# Side-chain substitutions in an antibody against Darcynin 1

Target, Darcynin 1 from Actinomycetes: MRYGIVLTCTVTPRWLALSREERDAMRAAHLDPVFAAYADRVRARFFDAEAFNGRFSDFAVLETDDLGAYYFLVEALRDTPLVSEGHFVLGEVFLGVEDGFQAYQRALAEGAGSR

Starting antibody Fv: VH: EVQLVESGGGLVQPGGSLRLSCAASGFDIIPSLMNWVRQAPGKGLEWVGEIRSNFGEDTTHYAESVKGRFTISRDDSKNSLYLQMNSLKTEDTAVYYCARLPIFSATPVSEEYRVPPWGQGTTVTVSS VL: DIVMTQTPLSLSVTPGQPASISCKSSQSLLTSLGYNYLNWVLQKPGQSPQRLIYEASNRDSGVPDRFSGSGSGTDFTLKISRVEAEDVGVYYCMQDYSPPTFGQGTKLEIK

The predicted pose of the binder on its target:
Amino acid sequence: MRYGIVLTCTVTPRWLALSREERDAMRAAHLDPVFAAYADRVRARFFDAEAFNGRFSDFAVLETDDLGAYYFLVEALRDTPLVSEGHFVLGEVFLGVEDGFQAYQRALAEGAGSR
Amino acid sequence: EVQLVESGGGLVQPGGSLRLSCAASGFDIIPSLMNWVRQAPGKGLEWVGEIRSNFGEDTTHYAESVKGRFTISRDDSKNSLYLQMNSLKTEDTAVYYCARLPIFSATPVSEEYRVPPWGQGTTVTVSS
Amino acid sequence: DIVMTQTPLSLSVTPGQPASISCKSSQSLLTSLGYNYLNWVLQKPGQSPQRLIYEASNRDSGVPDRFSGSGSGTDFTLKISRVEAEDVGVYYCMQDYSPPTFGQGTKLEIK
């Protein structure tokens, strides 16, 4: 079963006070390795969202067939200085099943045949 | 310094058994999705099977050609992956690679995340 | 299983000329969230395979920009804009949407 996940986050004034070079170094040292470690099971795309709402500054769209890998990815993110030292605040998570209704319809058809 | 090294290949008779090992260095094998891939002499690449962790339990999947005969496992204390091959057939003759197939990063940040996708391979020959 | 079909199976190219390899999958590798689960792998003579392209079009680190991947869904293409002697080997497309499967390979030679 394949899952779609939207993970929101907000950068803080502490992050915004960093230079571009410092932000790049922080991403390279702490963000990129977490996603790379789980890239074999979790696909991710990142979106800037600050211009379009006031609730969060960024979100990631994740795709996986392995919710355990997703869970550990989030735990690893919480352990980085990005989160623990208050540069990012992790927000809401939205989880869905790709083609879940079609899978349900197939299951009904199979069960009706066997009763 | 990131490496995958296969070992345990050799000559075995049809119906025999053999256990391959893959030692990983420079990264932790446990959180990784690990694969075995084989290449018969003069042929293309064939996926053999995978192992992944799901909430502390290992989950395995196998190609239909080896299902029921091959078993993938790993050992946390040795940072190693294993392929137990039973009921070997002449069609199983191949070079066997362990691999960490998909690694996605837009910008690699350290050598530990620039894992070569494949080891060097170990040769299994199944012959009377 | 998802069947991967490559054409051509063999390619002989004059140095400096372009090359193109087609890969077709038996089912779509594109998900609703826009991910294409298609990779290109090169095995140079006497070497282990190495990945060149992931997610259909992204070059791995250290891969020259004369290599490009394109396509989506079921039809994918690897292009080499100017073939060099070091490019010889067998090129495989590989899907990782389900249990991985490989194309039959395309052998690239210099003529």

The site combined helices, strands and loops, with acidic D40, E63, D65, D66 and E98 alongside basic R2, R41 and R43. The heavy chain (HC) lay mainly against the loop around D40 and the neighbouring helices. The light chain (LC) covered the strands bearing R43 and E63 and reached R2 and E98.

Antibody residues are marked HC or LC, and unmarked residues belong to the target. Numbering is sequential along each chain, not by an antibody scheme. Every structure and binding outcome here was computed, and none was measured.

## Trial 1: S to Q at HC position 53

HC S53, in CDR-H2, only grazed R41 and D66. The glutamine variant was predicted to bind better and became the best design so far. The longer side chain also brushed F72, but such faint contact did not clearly explain the gain.

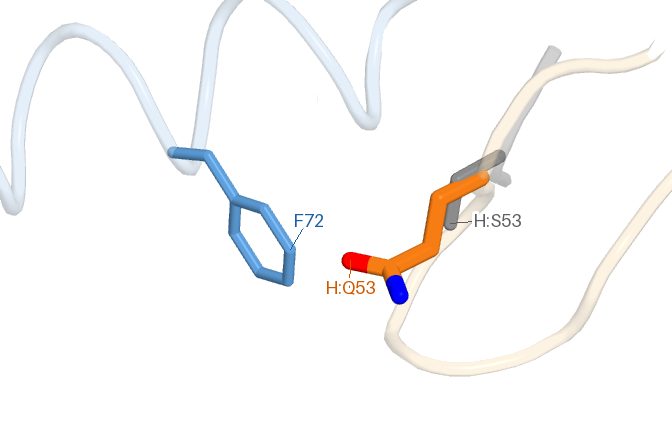
S to Q at HC position 53 near F72, with the old side chain gray, the new one orange and the target residue blue. Each close-up shows one of several predicted models, with close polar atoms joined by dashes; the discussion ignores those that don't recur across predictions.

## Trial 2: T to Y at LC position 31

LC T31, in CDR-L1, rested against R2 and E63 and hydrogen-bonded to E63. After the substitution, predicted affinity was far lower, so threonine stayed. The complex could not be modelled reliably; the ring may have been too large for this spot.

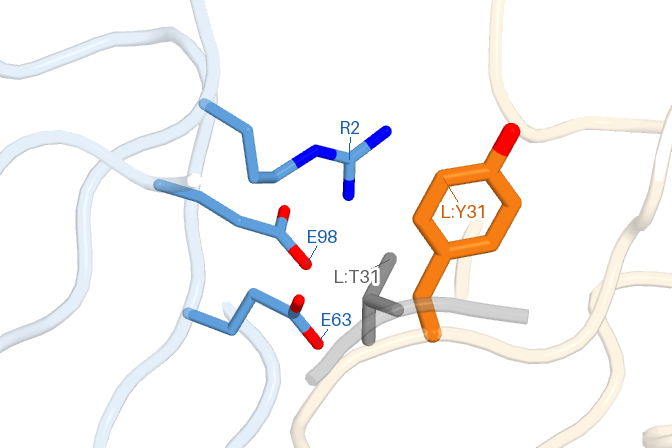
T to Y at LC position 31, with target R2, E63 and E98.

## Trial 3: P to R at HC position 102

HC P102, in CDR-H3, leaned on D40. Arginine made the modelled antibody stickier toward the target and was carried forward. It hydrogen-bonded to the D40 backbone, while HC F104 gained a backbone hydrogen bond with A39 and contact with R41 and V42. Replacing rigid proline with a hydrogen-bond donor probably helped the loop settle against the target.

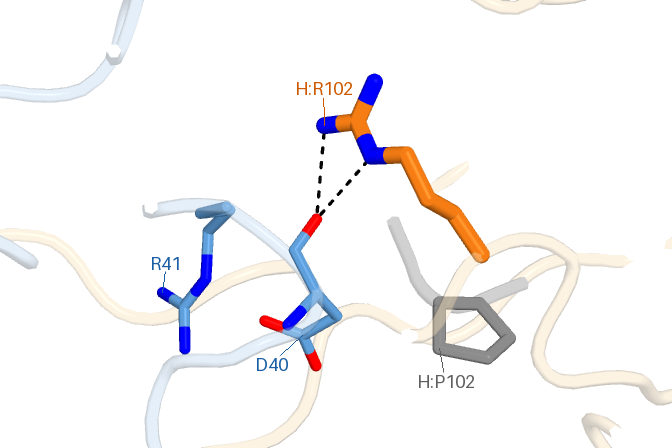
P to R at HC position 102, with target D40 and R41.

## Trial 4: Y to R at HC position 113

HC Y113, further along CDR-H3, touched A36. Modelled with the target, the arginine variant seemed no different as a binder, and tyrosine was retained. Arginine found no lasting partner, suggesting that the A36 contact contributed little.

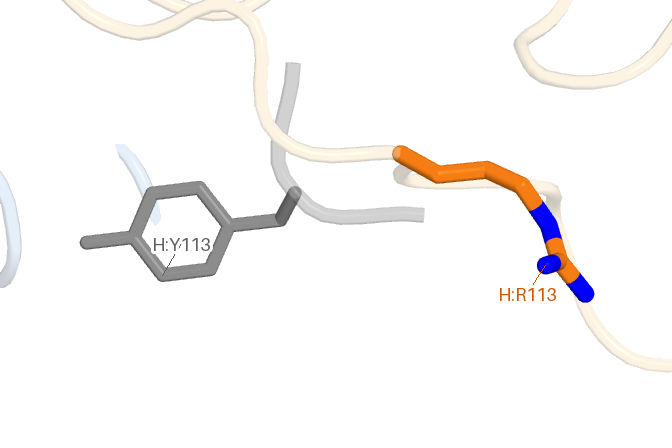
Y to R at HC position 113, with the old binder laid onto the new pose and no target residue close enough to draw.

## Trial 5: Y to N at LC position 97

LC Y97, in CDR-L3, lay against R2 and hydrogen-bonded to it through its own backbone. With asparagine, engagement was expected to be impaired, so tyrosine stayed. The new residue made no steady contact, and LC T31 lost its hold on E63. The broad ring probably supported R2 better than a short amide could.

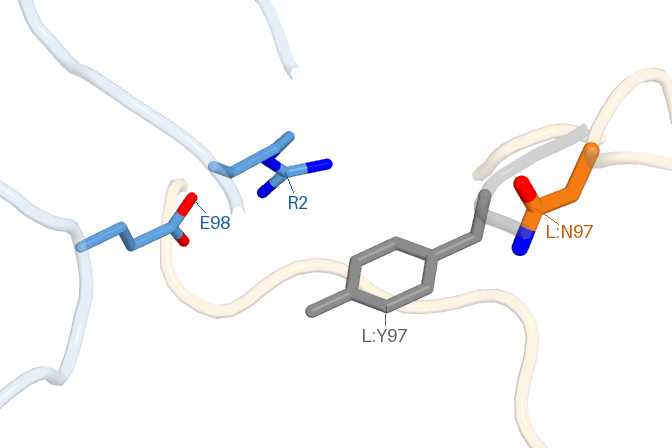
Y to N at LC position 97, with target R2 and E98.

## Trial 6: Y to W at LC position 37

LC Y37, in CDR-L1, hydrogen-bonded to R2 and E63 and pressed against E63. With tryptophan, predicted association was strongly disfavored relative to the best design so far, and the substitution was dropped. Tryptophan touched R2 but made neither bond, and LC T31 lost E63 too. The missing hydroxyl and extra bulk were likely causes.

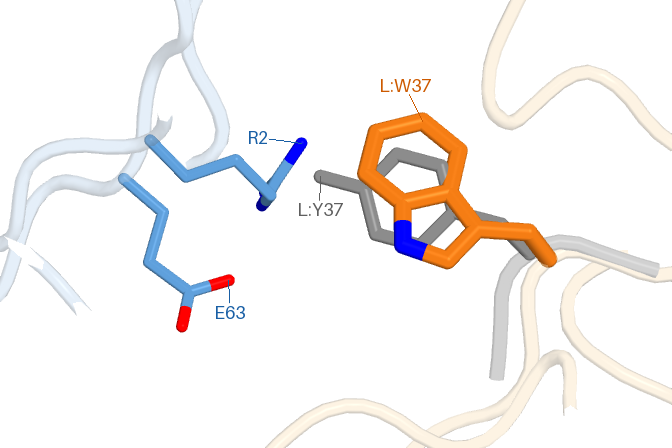
Y to W at LC position 37, with target R2 and E63.

## Trial 7: I to W at HC position 103

HC I103, in CDR-H3, only skimmed A39 and D40. The tryptophan variant was predicted to bind worse and was set aside. Its ring nevertheless packed against A36, A39 and D40, and HC R102 gained a salt bridge with D65. These contacts did not explain the decline, a reminder that added contact need not be favorable.

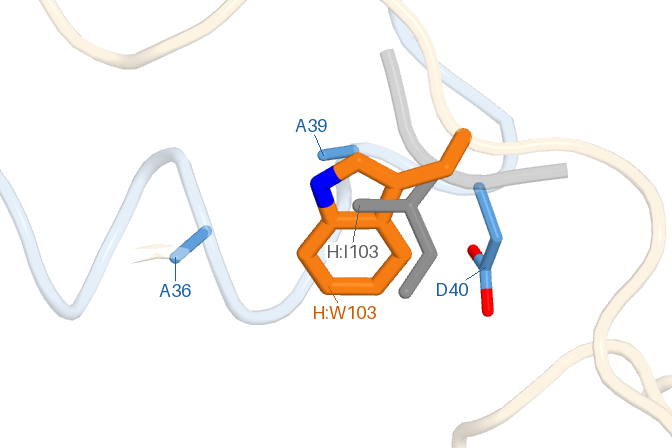
I to W at HC position 103, with target A36, A39 and D40.

## Trial 8: R to Y at HC position 102

HC R102 hydrogen-bonded to the backbone of D40. After substitution with tyrosine, computed affinity was lower, so arginine remained. Tyrosine merely rested on D40, as proline had. This suggested that arginine's hydrogen bond, and perhaps its charge near acidic residues, mattered more than simply removing proline.

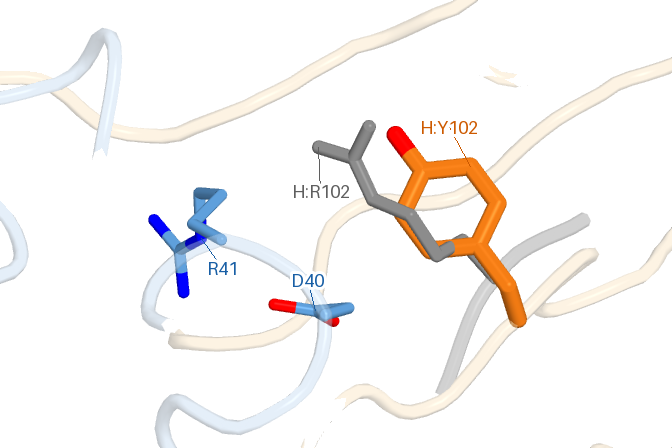
R to Y at HC position 102, with target D40 and R41.

## Trial 9: S to E at HC position 32

HC S32, in CDR-H1, made marginal contact with D40 and R41. Glutamate was predicted to make the antibody far less sticky and was not kept. No dependable pose emerged, but a longer, negatively charged side chain could have been crowded here or repelled by D40.

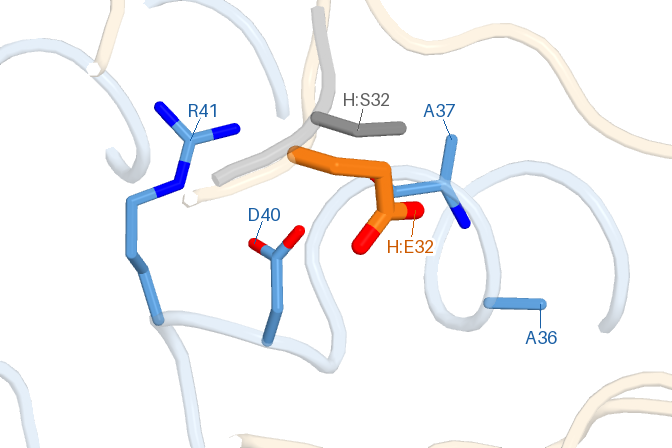
S to E at HC position 32, laid onto the earlier design's pose, with target A36, A37, D40 and R41.

## Trial 10: L to Y at LC position 33

LC L33, in CDR-L1, nestled against V61 and E63. In the modelled complex, the tyrosine variant seemed a much weaker binder, so leucine stayed. Tyrosine touched E63 and E98 but not V61; LC T31 also lost E63, and HC R52 lost its salt bridge with D65. The ring probably could not fit where leucine had, shifting the interface.

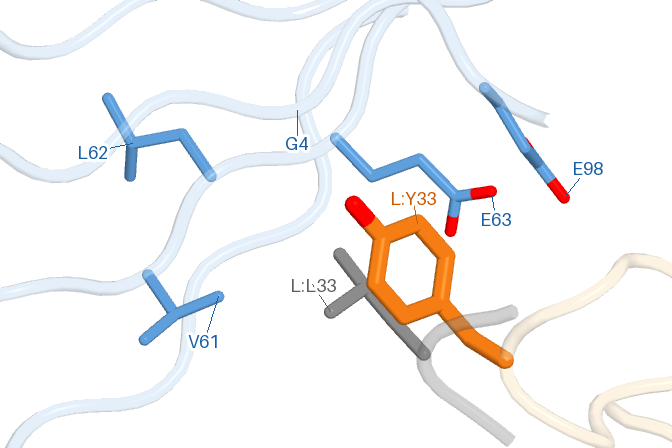
L to Y at LC position 33, with target V61, E63 and E98 among the residues drawn.

## Trial 11: T to V at LC position 31

LC T31 touched R2 and hydrogen-bonded to E63. With valine in its place, engagement was predicted to suffer, and threonine was retained. Valine only brushed R2, E63 and E98. Because it is about threonine's size, with a methyl replacing the hydroxyl, the comparison pointed to the lost hydrogen bond.

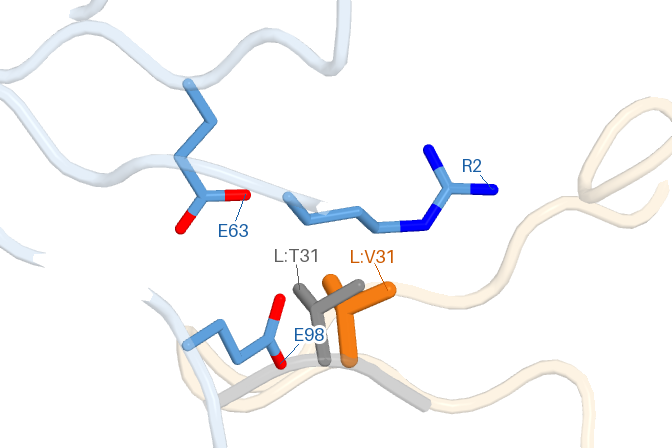
T to V at LC position 31, with target R2, E63 and E98.

## Trial 12: Y to Q at LC position 35

LC Y35, in CDR-L1, lay against R43. For the glutamine variant, computed association was heavily disfavored relative to the best design so far, which stood unchanged. The antibody could not be placed with confidence. Aromatic rings pack well against arginine, and flexible glutamine plausibly lacked the necessary flat surface.

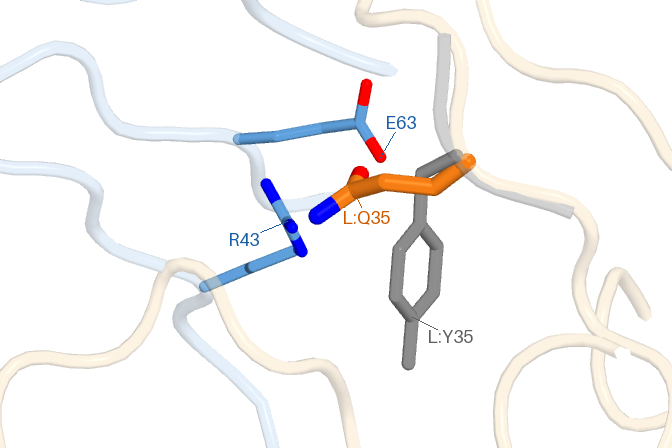
Y to Q at LC position 35, laid onto the earlier design's pose, with target R43 and E63.

## Trial 13: A to N at HC position 106

HC A106, in CDR-H3, sat against R43 and A44. The asparagine variant was predicted to bind better and became the best design so far. It kept that packing and added hydrogen bonds to the backbone of F35, V42 and A44. Its short amide, both donor and acceptor, apparently matched backbone groups that alanine's methyl could not satisfy.

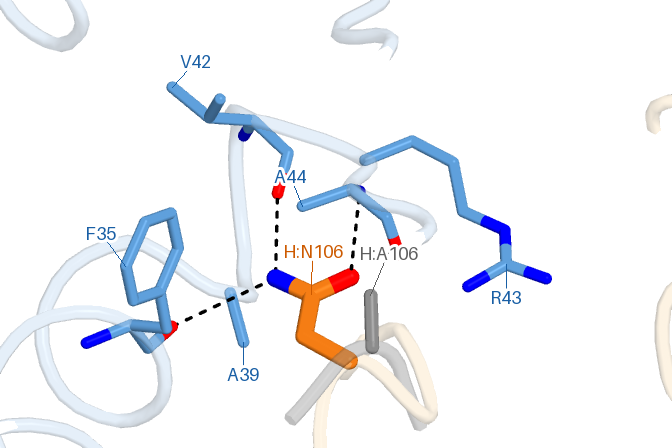
A to N at HC position 106, with target F35, A39, V42, R43 and A44.

## Trial 14: T to E at LC position 31

LC T31 still contacted R2 and hydrogen-bonded to E63. After substitution with glutamate, predicted affinity was far lower, so threonine stayed. The new carboxylate sat close to E63 and E98, making charge repulsion the likely cause.

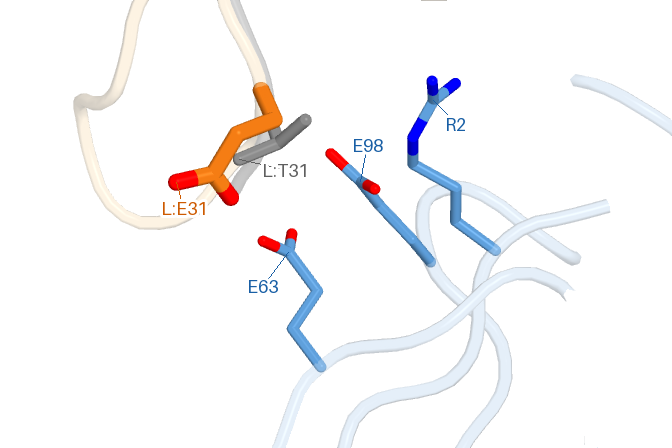
T to E at LC position 31, with target R2, E63 and E98.

## Trial 15: S to A at LC position 32

LC S32, in CDR-L1, touched E98 and hydrogen-bonded to it through both backbone and side chain. With alanine, engagement was expected to be roughly preserved, and serine was left in place. The backbone bond and packing survived, suggesting that this hydroxyl was dispensable.

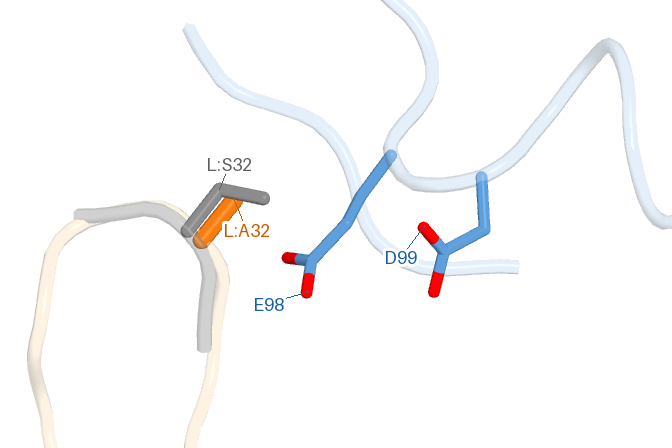
S to A at LC position 32, with target E98 and D99.

## Trial 16: Y to S at LC position 37

LC Y37 hydrogen-bonded to E63. With serine, predicted association was much less favorable than for the best design so far, and tyrosine remained. Serine made no lasting target contact. Together with the tryptophan result, this implied that the position needed a hydroxyl held out at tyrosine's length.

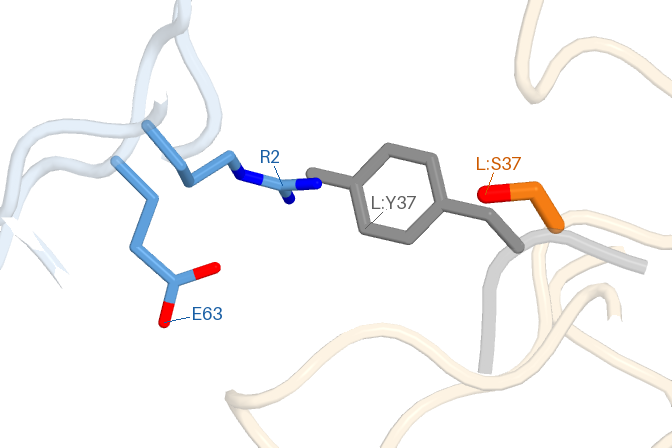
Y to S at LC position 37, with target R2 and E63.

## Trial 17: L to R at LC position 33

LC L33 still packed against V61 and E63. The arginine variant was predicted to bind far worse and was dropped. It formed a salt bridge with E63 and touched E98, but lost V61, while HC contacts with F35, A39 and D65 slipped. As with tyrosine, losing leucine's compact hydrophobic fit probably outweighed the new contacts.

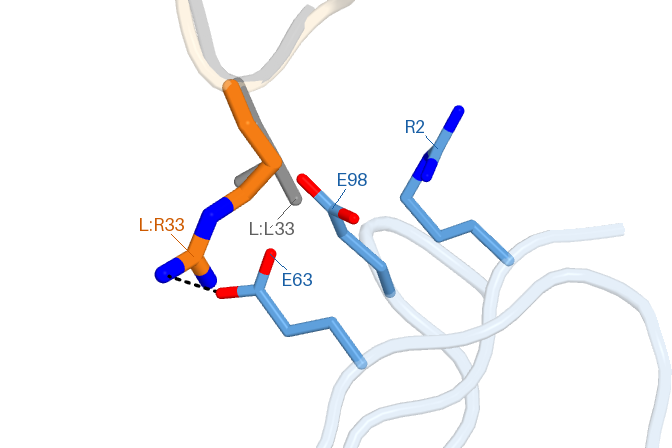
L to R at LC position 33, with the old binder laid onto the new pose beside target R2, E63 and E98.

## The final design

Best design overall: VH: EVQLVESGGGLVQPGGSLRLSCAASGFDIIPSLMNWVRQAPGKGLEWVGEIRQNFGEDTTHYAESVKGRFTISRDDSKNSLYLQMNSLKTEDTAVYYCARLRIFSNTPVSEEYRVPPWGQGTTVTVSS VL: DIVMTQTPLSLSVTPGQPASISCKSSQSLLTSLGYNYLNWVLQKPGQSPQRLIYEASNRDSGVPDRFSGSGSGTDFTLKISRVEAEDVGVYYCMQDYSPPTFGQGTKLEIK

This design carried S to Q at HC position 53, P to R at HC position 102 and A to N at HC position 106. It was predicted to bind far better than the start, with moderate confidence in the modelled interface.

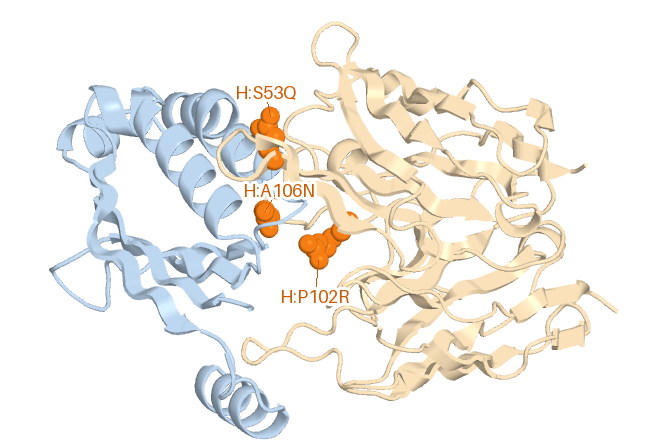
The whole final complex, with the target pale blue, the binder pale orange and side chains that differ from the start as orange spheres.

## What Darcynin 1 wants from a binder

Around R2, R43 and E63, the predictions favored a closely fitted light chain: a small hydroxyl-bearing residue at LC 31, a compact hydrophobe against V61 at LC 33, aromatic rings against arginines at LC 35 and LC 97, and tyrosine reaching E63 from LC 37. In the heavy chain, they favored polar side chains that bonded to target backbone, namely arginine at HC 102 and asparagine at HC 106, plus glutamine at HC 53 for less clear reasons. HC 113 tolerated arginine, and LC 32 tolerated alanine.

The predictions disfavored glutamate beside target acids at LC 31 and HC 32, and larger rings at LC 31, LC 33, LC 37 and HC 103. They also disfavored shrinking the light chain's contacting tyrosines, or trading leucine's fit at LC 33 for a salt bridge.